Interviewer: The target is the flagellar protein FliT from Clostridium: MIKELLEKYNKLNIDCIEAVEKDDVEKLNILLKEKDLIIGKIDNIKYTADEFKRYAQEIDLVNVENQLERVIKEKKEEVKNKIKNTAISKNAVGAYSNANFTNSGIFNKKI

The starting nanobody, numbered sequentially along its chain, is: DVQLQASGGGSVQAGGSLRLSCVASQNVSDFLSIGWYRQVPGSQRERVALIFLTSTFYAGSVEGRFTISRDNAKNSIYLQMNNLKPEDSAVYYCRATYDDSYWGQGTQVTVSS

Predicted complex (target, then binder):
Amino acid sequence: MIKELLEKYNKLNIDCIEAVEKDDVEKLNILLKEKDLIIGKIDNIKYTADEFKRYAQEIDLVNVENQLERVIKEKKEEVKNKIKNTAISKNAVGAYSNANFTNSGIFNKKI
Amino acid sequence: DVQLQASGGGSVQAGGSLRLSCVASQNVSDFLSIGWYRQVPGSQRERVALIFLTSTFYAGSVEGRFTISRDNAKNSIYLQMNNLKPEDSAVYYCRATYDDSYWGQGTQVTVSS
């Protein structure tokens, strides 16, 4: 059912935000992979646009998704600045660089 | 109701680049998800790249080489494919989800050694 999948997806968003705030790169990577699996399940079910929009609105999905994008972007900048001034593990930079966001309306690259 | 027109395929040498385009009959900002899939004869379609809400997802085999994007002003979805390999040869389909799933007609990509 689309409602349950959207709820799981959005809980993963919230958990991702917490992982970024705690600088828990390993957990963030696991959570991002789980989000991808949920999207695969959504691709295989039927639902109406009205159902999707209603359930997404009930859980504030779009705003939570935007919050995750913002906190990842801020963390990427923080790590980038630290690389200029100190030696930082490539793993930390790689994890945040792998976070997937669209280029729509923004001239940022995924890489 | 939703029409998707895919183009930009062709033949290219390994290491080359291609840009696929998909023009939609309605505003691409209205879609819940938009993506590119590919299919080799005898196999199931596999997801290559997806924009879902504000997030992008890539198949592991194309990560770092392919970039999905959209241009709301042109009502278009793109797949920039760099450093192409022979195993990238397939028919590429754009897909959009709004009230149902809609598929483009496909565009052939052929990468020779």

Designer: All structures and binding effects described here are computed predictions, not laboratory measurements.

Interviewer: The first trial is T54V in CDR2, where the binder's threonine shares a backbone hydrogen bond with target T102. What happens?

Designer: Predicted binding is about the same, so the starting design remains the current lead. Valine rests against target E65, while the T102 bond disappears, as does the contact between binder L50 and target I39. The gain and losses may offset each other.

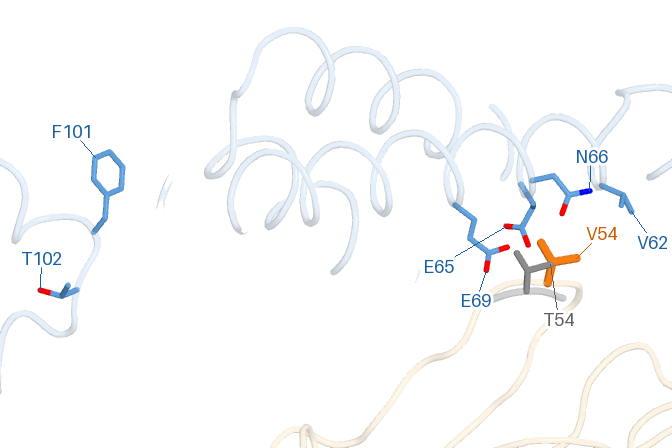
T54V is shown near target E65 and T102, with the old side chain gray, the new one orange and target residues blue. Dashes in these pictures mark polar contacts in a single prediction; the description keeps to bonds found in a majority of the models.

Interviewer: What about F57H? That CDR2 phenylalanine lies against target K35, D36 and I39.

Designer: Expected affinity hardly moves, and the substitution is dropped. The binder shifts, and histidine keeps only I39 of those partners. A smaller, more polar ring appears tolerable here.

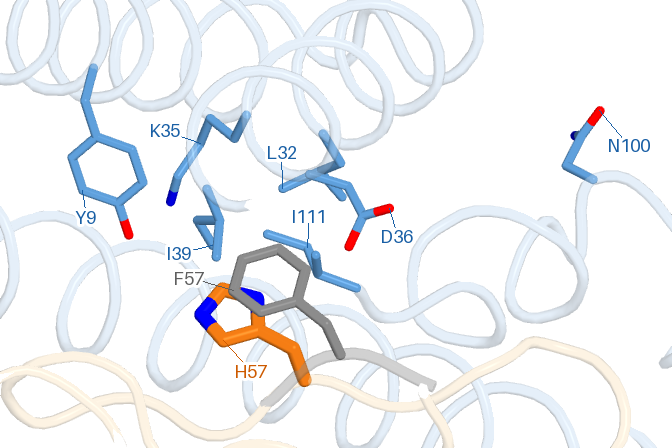
F57H is shown with target K35, D36 and I39.

Interviewer: L53R puts a charge on a CDR2 position that touches target F52, L61 and E65. How does it fare?

Designer: It is level with the current lead by the score, so leucine stays. Arginine keeps those partners and forms a salt bridge with E65. However, the binder moves and its S55 loses a hydrogen bond to the same glutamate, so one polar contact may simply replace another.

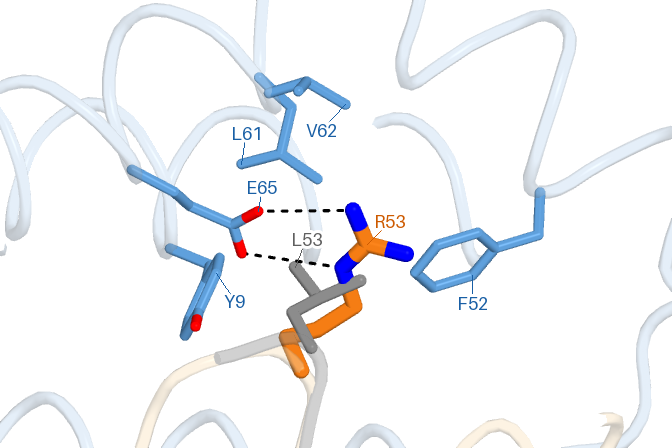
L53R is shown beside target F52, L61 and E65.

Interviewer: In CDR1, S29 has no consistent contact with the target. What does S29D do?

Designer: It is expected to enhance affinity, and this becomes the current lead. D29 makes a backbone hydrogen bond with target F107. Elsewhere, binder L32 reaches target Y47, and binder D100 pairs with target K46. Since the F107 bond does not use the acidic side chain, the benefit may be indirect.

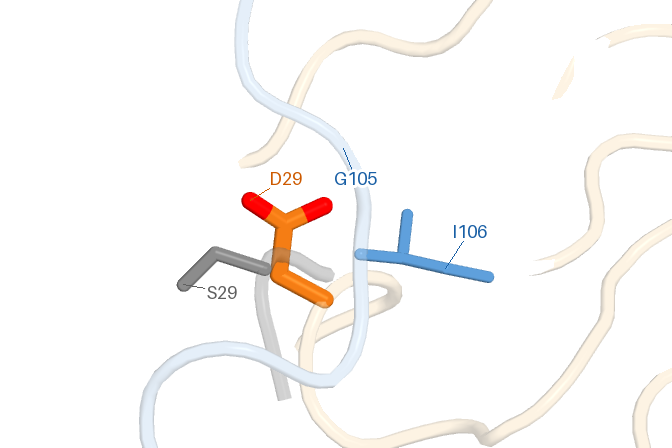
S29D is shown near target G105 and I106.

Interviewer: Its neighbor D30 rests against target K110. What comes of D30V?

Designer: That design is a poorer predicted binder, so aspartate stays. Valine finds no lasting partner, and the binder repositions. An acid probably suits the nearby lysine better than a hydrocarbon does.

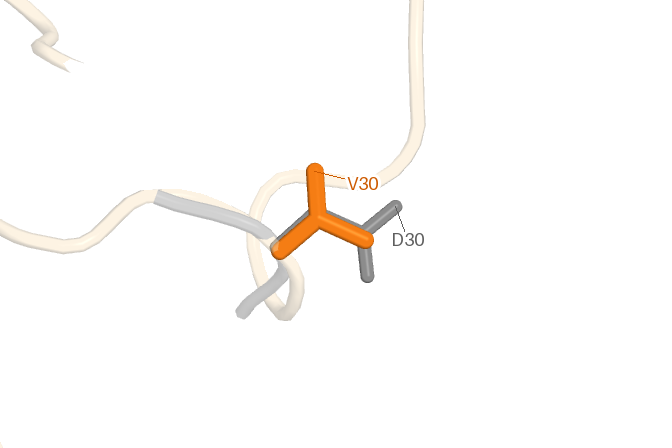
D30V is shown with the old binder laid onto the new pose and no target residue close enough to draw.

Interviewer: One trial combines S33I and T54G. In the current lead, S33 in CDR1 grazes target I106, while T54 hydrogen-bonds to target E65 and T102 and touches G105. What is the result?

Designer: The pair is expected to help greatly, and both are carried forward. I33 lightly brushes target I42, D43 and Y47, and G54 bonds to T102 through its backbone. Binder L32, L50 and L53 gain packing against target A49, I39 and Y9, respectively. Glycine's flexibility or isoleucine's bulk might seat the loops better, but neither can be credited alone.

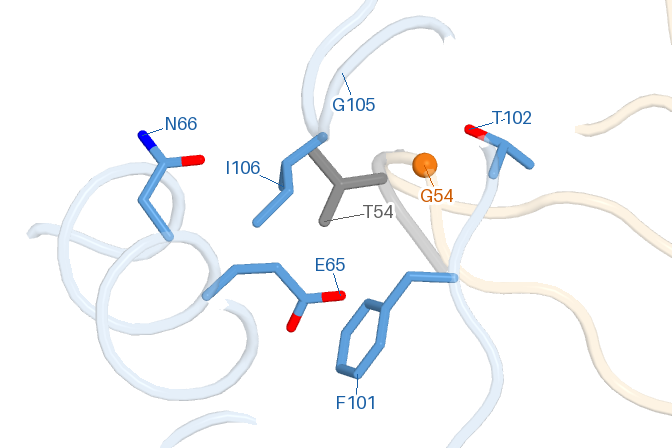
T54G is shown among target E65, T102 and G105.

Interviewer: The binder's own F52, in CDR2, sits among target Y9, I39, I42 and F52. How does F52V compare?

Designer: It is expected to be a far weaker binder and is discarded. No reliable placement on the target emerges, so there are no new contacts to read. Valine is probably too small to span that hydrophobic patch.

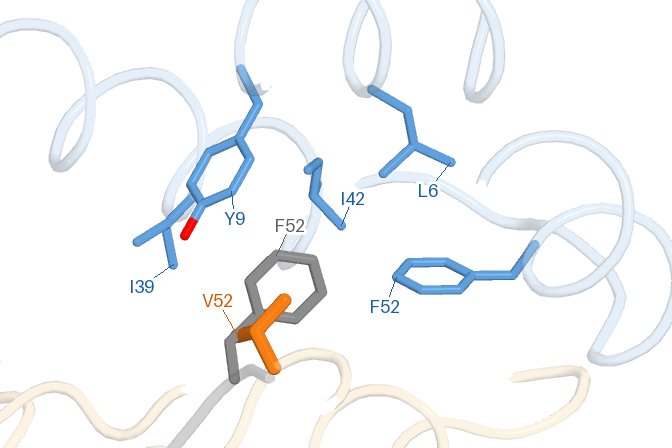
F52V is shown with target Y9, I39, I42 and F52.

Interviewer: And G54K, replacing the glycine whose backbone bonds to target T102?

Designer: This is a better predicted binder and becomes the current lead. K54 keeps a backbone bond to T102, adds one to target E65, and forms a salt bridge with target E69. The likely advantage is a long, positive side chain that reaches this acid, which threonine, valine and glycine cannot offer.

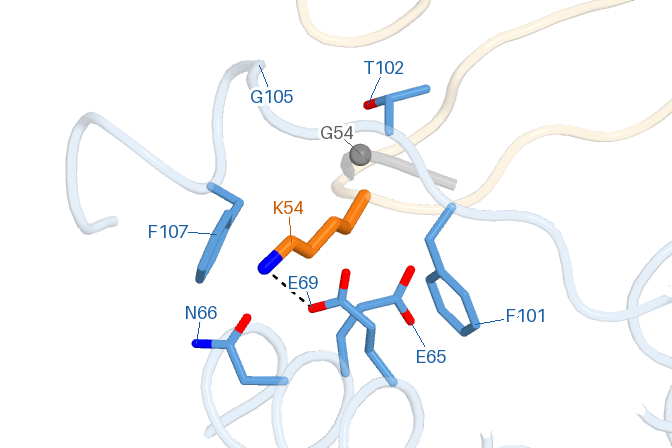
G54K is shown near target E65, E69 and T102.

Interviewer: Suppose F52D and F57I come together. Binder F52 occupies the hydrophobic patch, and F57 now touches target Y9, K35, D36 and I39.

Designer: Together they are expected to reduce affinity sharply, and neither is kept. The binder's position becomes uncertain. Burying an acid among nonpolar residues is a plausible cause, although losing the ring at 57 could also contribute.

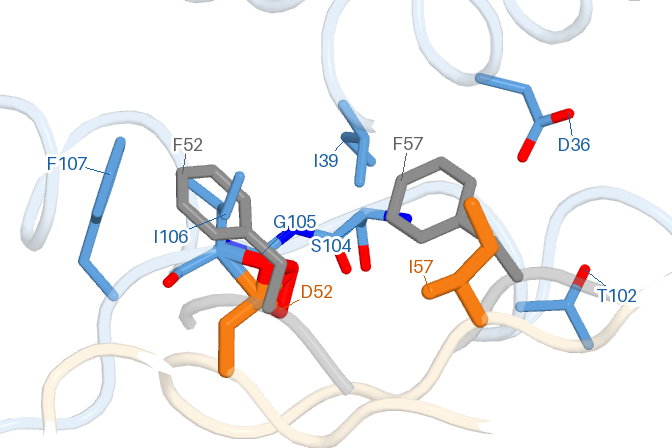
F52D and F57I are shown with target D36, I39, T102 and F107.

Interviewer: Over in CDR3, Y98 contacts target A49. What does Y98L bring?

Designer: There is no appreciable change in predicted binding, and tyrosine stays. Leucine covers A49 too, suggesting that this small contact does not need an aromatic ring.

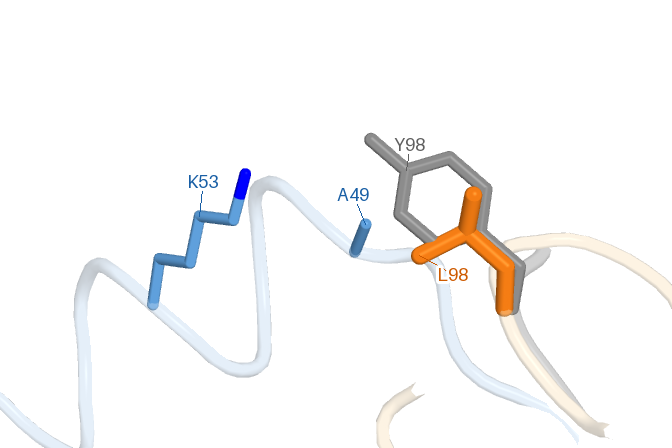
Y98L is shown beside target A49 and K53.

Interviewer: F52W changes the binder's ring facing target Y9, I39, I42 and F52. Where does that land?

Designer: It is far inferior by the score, so phenylalanine remains. Tryptophan keeps those partners and adds target L6, but binder Y37, L50 and F57 lose their packing against target D43, I39 and Y9, respectively. The larger ring may wedge its neighbors away. Together with the valine result, this suggests a site with a narrow size preference.

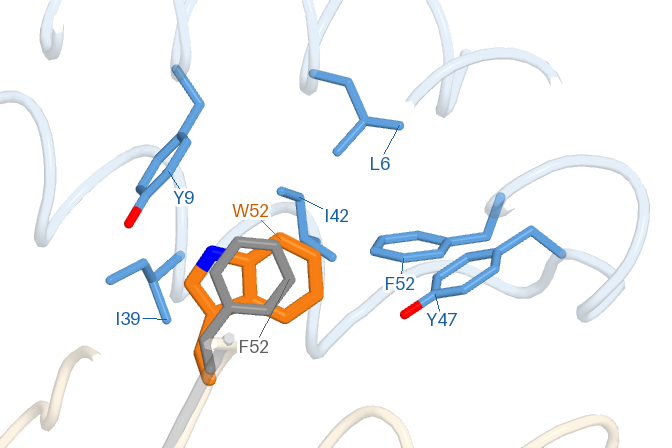
F52W is shown among target L6, Y9, I39, I42 and F52.

Interviewer: R95 in CDR3 forms a salt bridge with target D43 and hydrogen-bonds to its backbone. What follows from R95S?

Designer: The substitution is expected to hurt badly and is not adopted. Serine makes no stable target contact, and binder Y37 and L50 lose packing on target D43 and I39. Serine presumably lacks both the reach and the charge to hold D43.

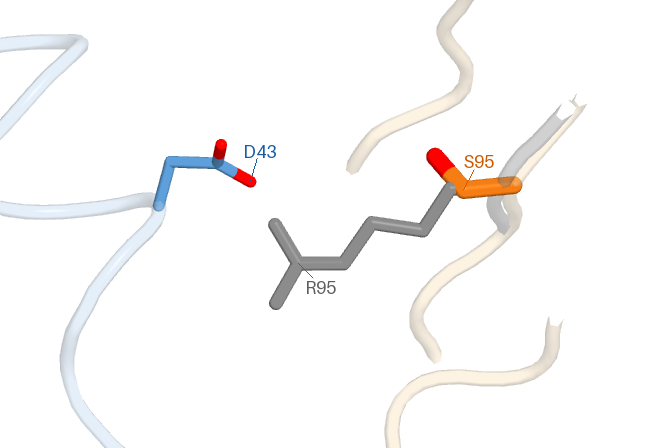
R95S is shown with target D43.

Interviewer: Binder S55, in CDR2, hydrogen-bonds to target E65 through both backbone and side chain. What about S55I?

Designer: That gives a much poorer predicted binder, so serine stays. The complex cannot be modelled with confidence. Isoleucine removes the hydroxyl and adds branched bulk, probably a bad match for a close polar contact.

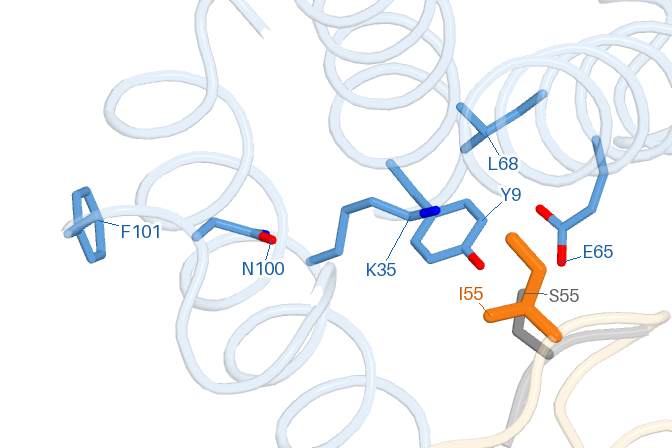
S55I is shown near target Y9, E65 and N100.

Interviewer: R95N puts an amide in place of the arginine that holds target D43. How does it do?

Designer: Expected affinity falls steeply, and the current lead stands. Asparagine has no dependable partner, the binder shifts, and its F52 loses contact with target I42. As with serine, hydrogen-bonding ability alone seems unable to replace a long, charged side chain.

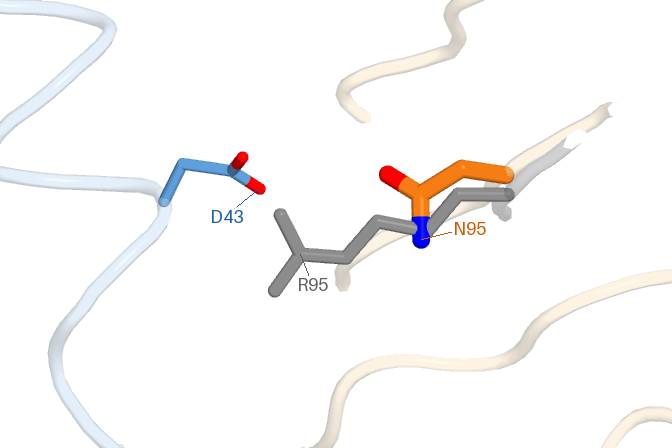
R95N is shown with target D43.

Interviewer: And S55K, exchanging the serine bonded to target E65 for a lysine?

Designer: It is expected to be a much weaker binder and is set aside. Lysine leaves E65 to form a salt bridge with target D36 and lie against I39, while binder Y37, L50 and F57 each lose packing. Both replacements at 55 suggest that the site needs a small hydrogen-bonding residue, and a new salt bridge apparently does not compensate.

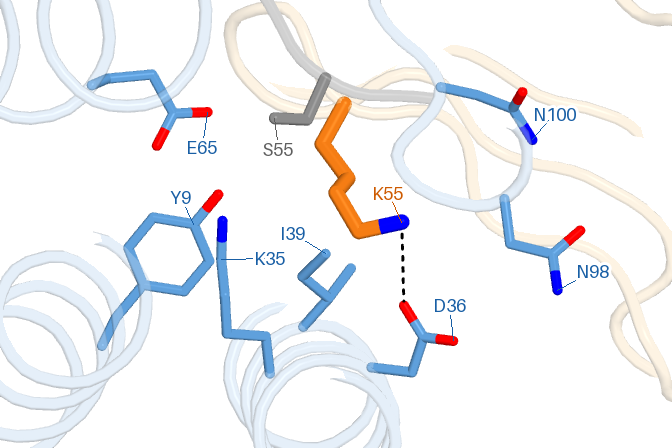
S55K is shown with target D36, I39 and E65.

Interviewer: Binder L32 in CDR1 touches target Y47, A49 and F52. What is the effect of L32F?

Designer: The two designs are about equal by the score, so leucine is retained. Phenylalanine keeps those partners and also reaches target K53 and F107. The contacts do not explain why the extra packing brings no predicted gain.

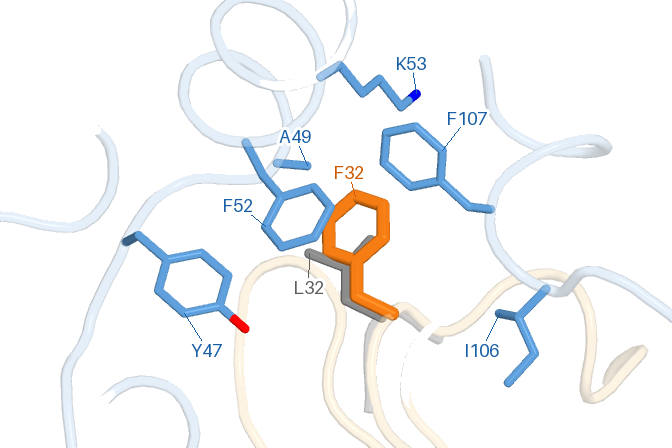
L32F is shown among target Y47, A49, F52, K53 and F107.

Interviewer: D29S restores the binder's original serine. In the current lead, D29 only skims target G105, I106 and K109. What happens?

Designer: Predicted affinity is essentially unchanged, and D29 stays. Serine touches target F107 and N108 and hydrogen-bonds to the latter. Aspartate's earlier advantage may therefore depend on the surrounding sequence, which has since changed at 33 and 54.

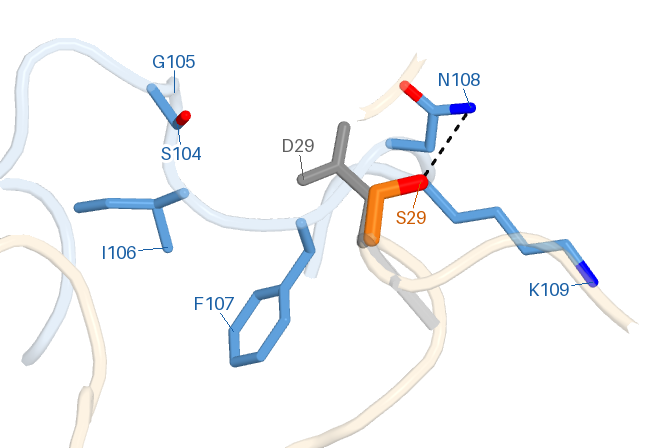
D29S is shown near target G105, I106, F107, N108 and K109.

Interviewer: What about F57R, at the binder ring lying across target Y9, K35, D36 and I39?

Designer: It is expected to reduce affinity greatly and is rejected. Arginine forms a salt bridge with D36 and touches target F107, but gives up Y9, K35 and I39. The binder moves, and its L32 and L50 lose contacts too. Since histidine is tolerated in the starting design, a ring against I39 may matter more than pairing with the nearby acid.

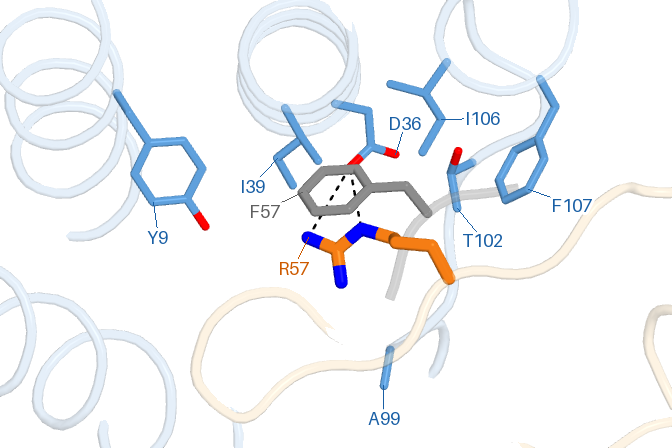
F57R is shown with target Y9, D36, I39 and F107.

Interviewer: Which design comes out best overall?

Designer: The one carrying S29D, S33I and T54K, the last reached by way of glycine. It is expected to be a far stronger binder than the starting design, and its interface is modelled with confidence.

Its sequence is: DVQLQASGGGSVQAGGSLRLSCVASQNVDDFLIIGWYRQVPGSQRERVALIFLKSTFYAGSVEGRFTISRDNAKNSIYLQMNNLKPEDSAVYYCRATYDDSYWGQGTQVTVSS

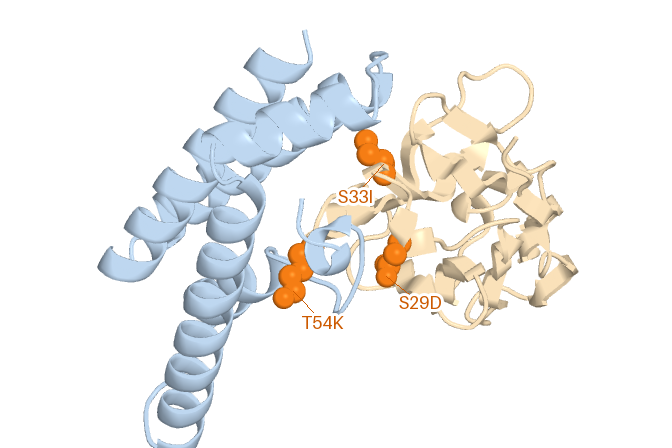
The whole final complex is shown with the target pale blue, the binder pale orange and the side chains that differ from the start as orange spheres.

Interviewer: So what does this target want from a binder?

Designer: The predictions favor a hydrophobic center built on CDR2. Binder position 52 prefers phenylalanine against target Y9, I39, I42 and F52, with a ring at binder 57 alongside. Around that center, they favor precisely placed polar groups: a small serine at 55 for target E65, lysine at 54 for target E69, and arginine at 95 for target D43, which the binder's framework residues Y37 and R47 also engage. The CDR2 backbone pairs with the target loop at N100 and T102.

Isoleucine at 33 belongs to the favored design, though its own contribution is never isolated. Binder positions 32, 53 and 98 look more permissive, as does 29 in the final background.

The predictions argue against shrinking or enlarging binder F52, putting short neutral residues at 95, adding bulk at 55, or replacing D30 with valine. They also disfavor reaching for target D36 from 55 or 57, where a new salt bridge comes at the cost of existing packing or hydrogen bonds.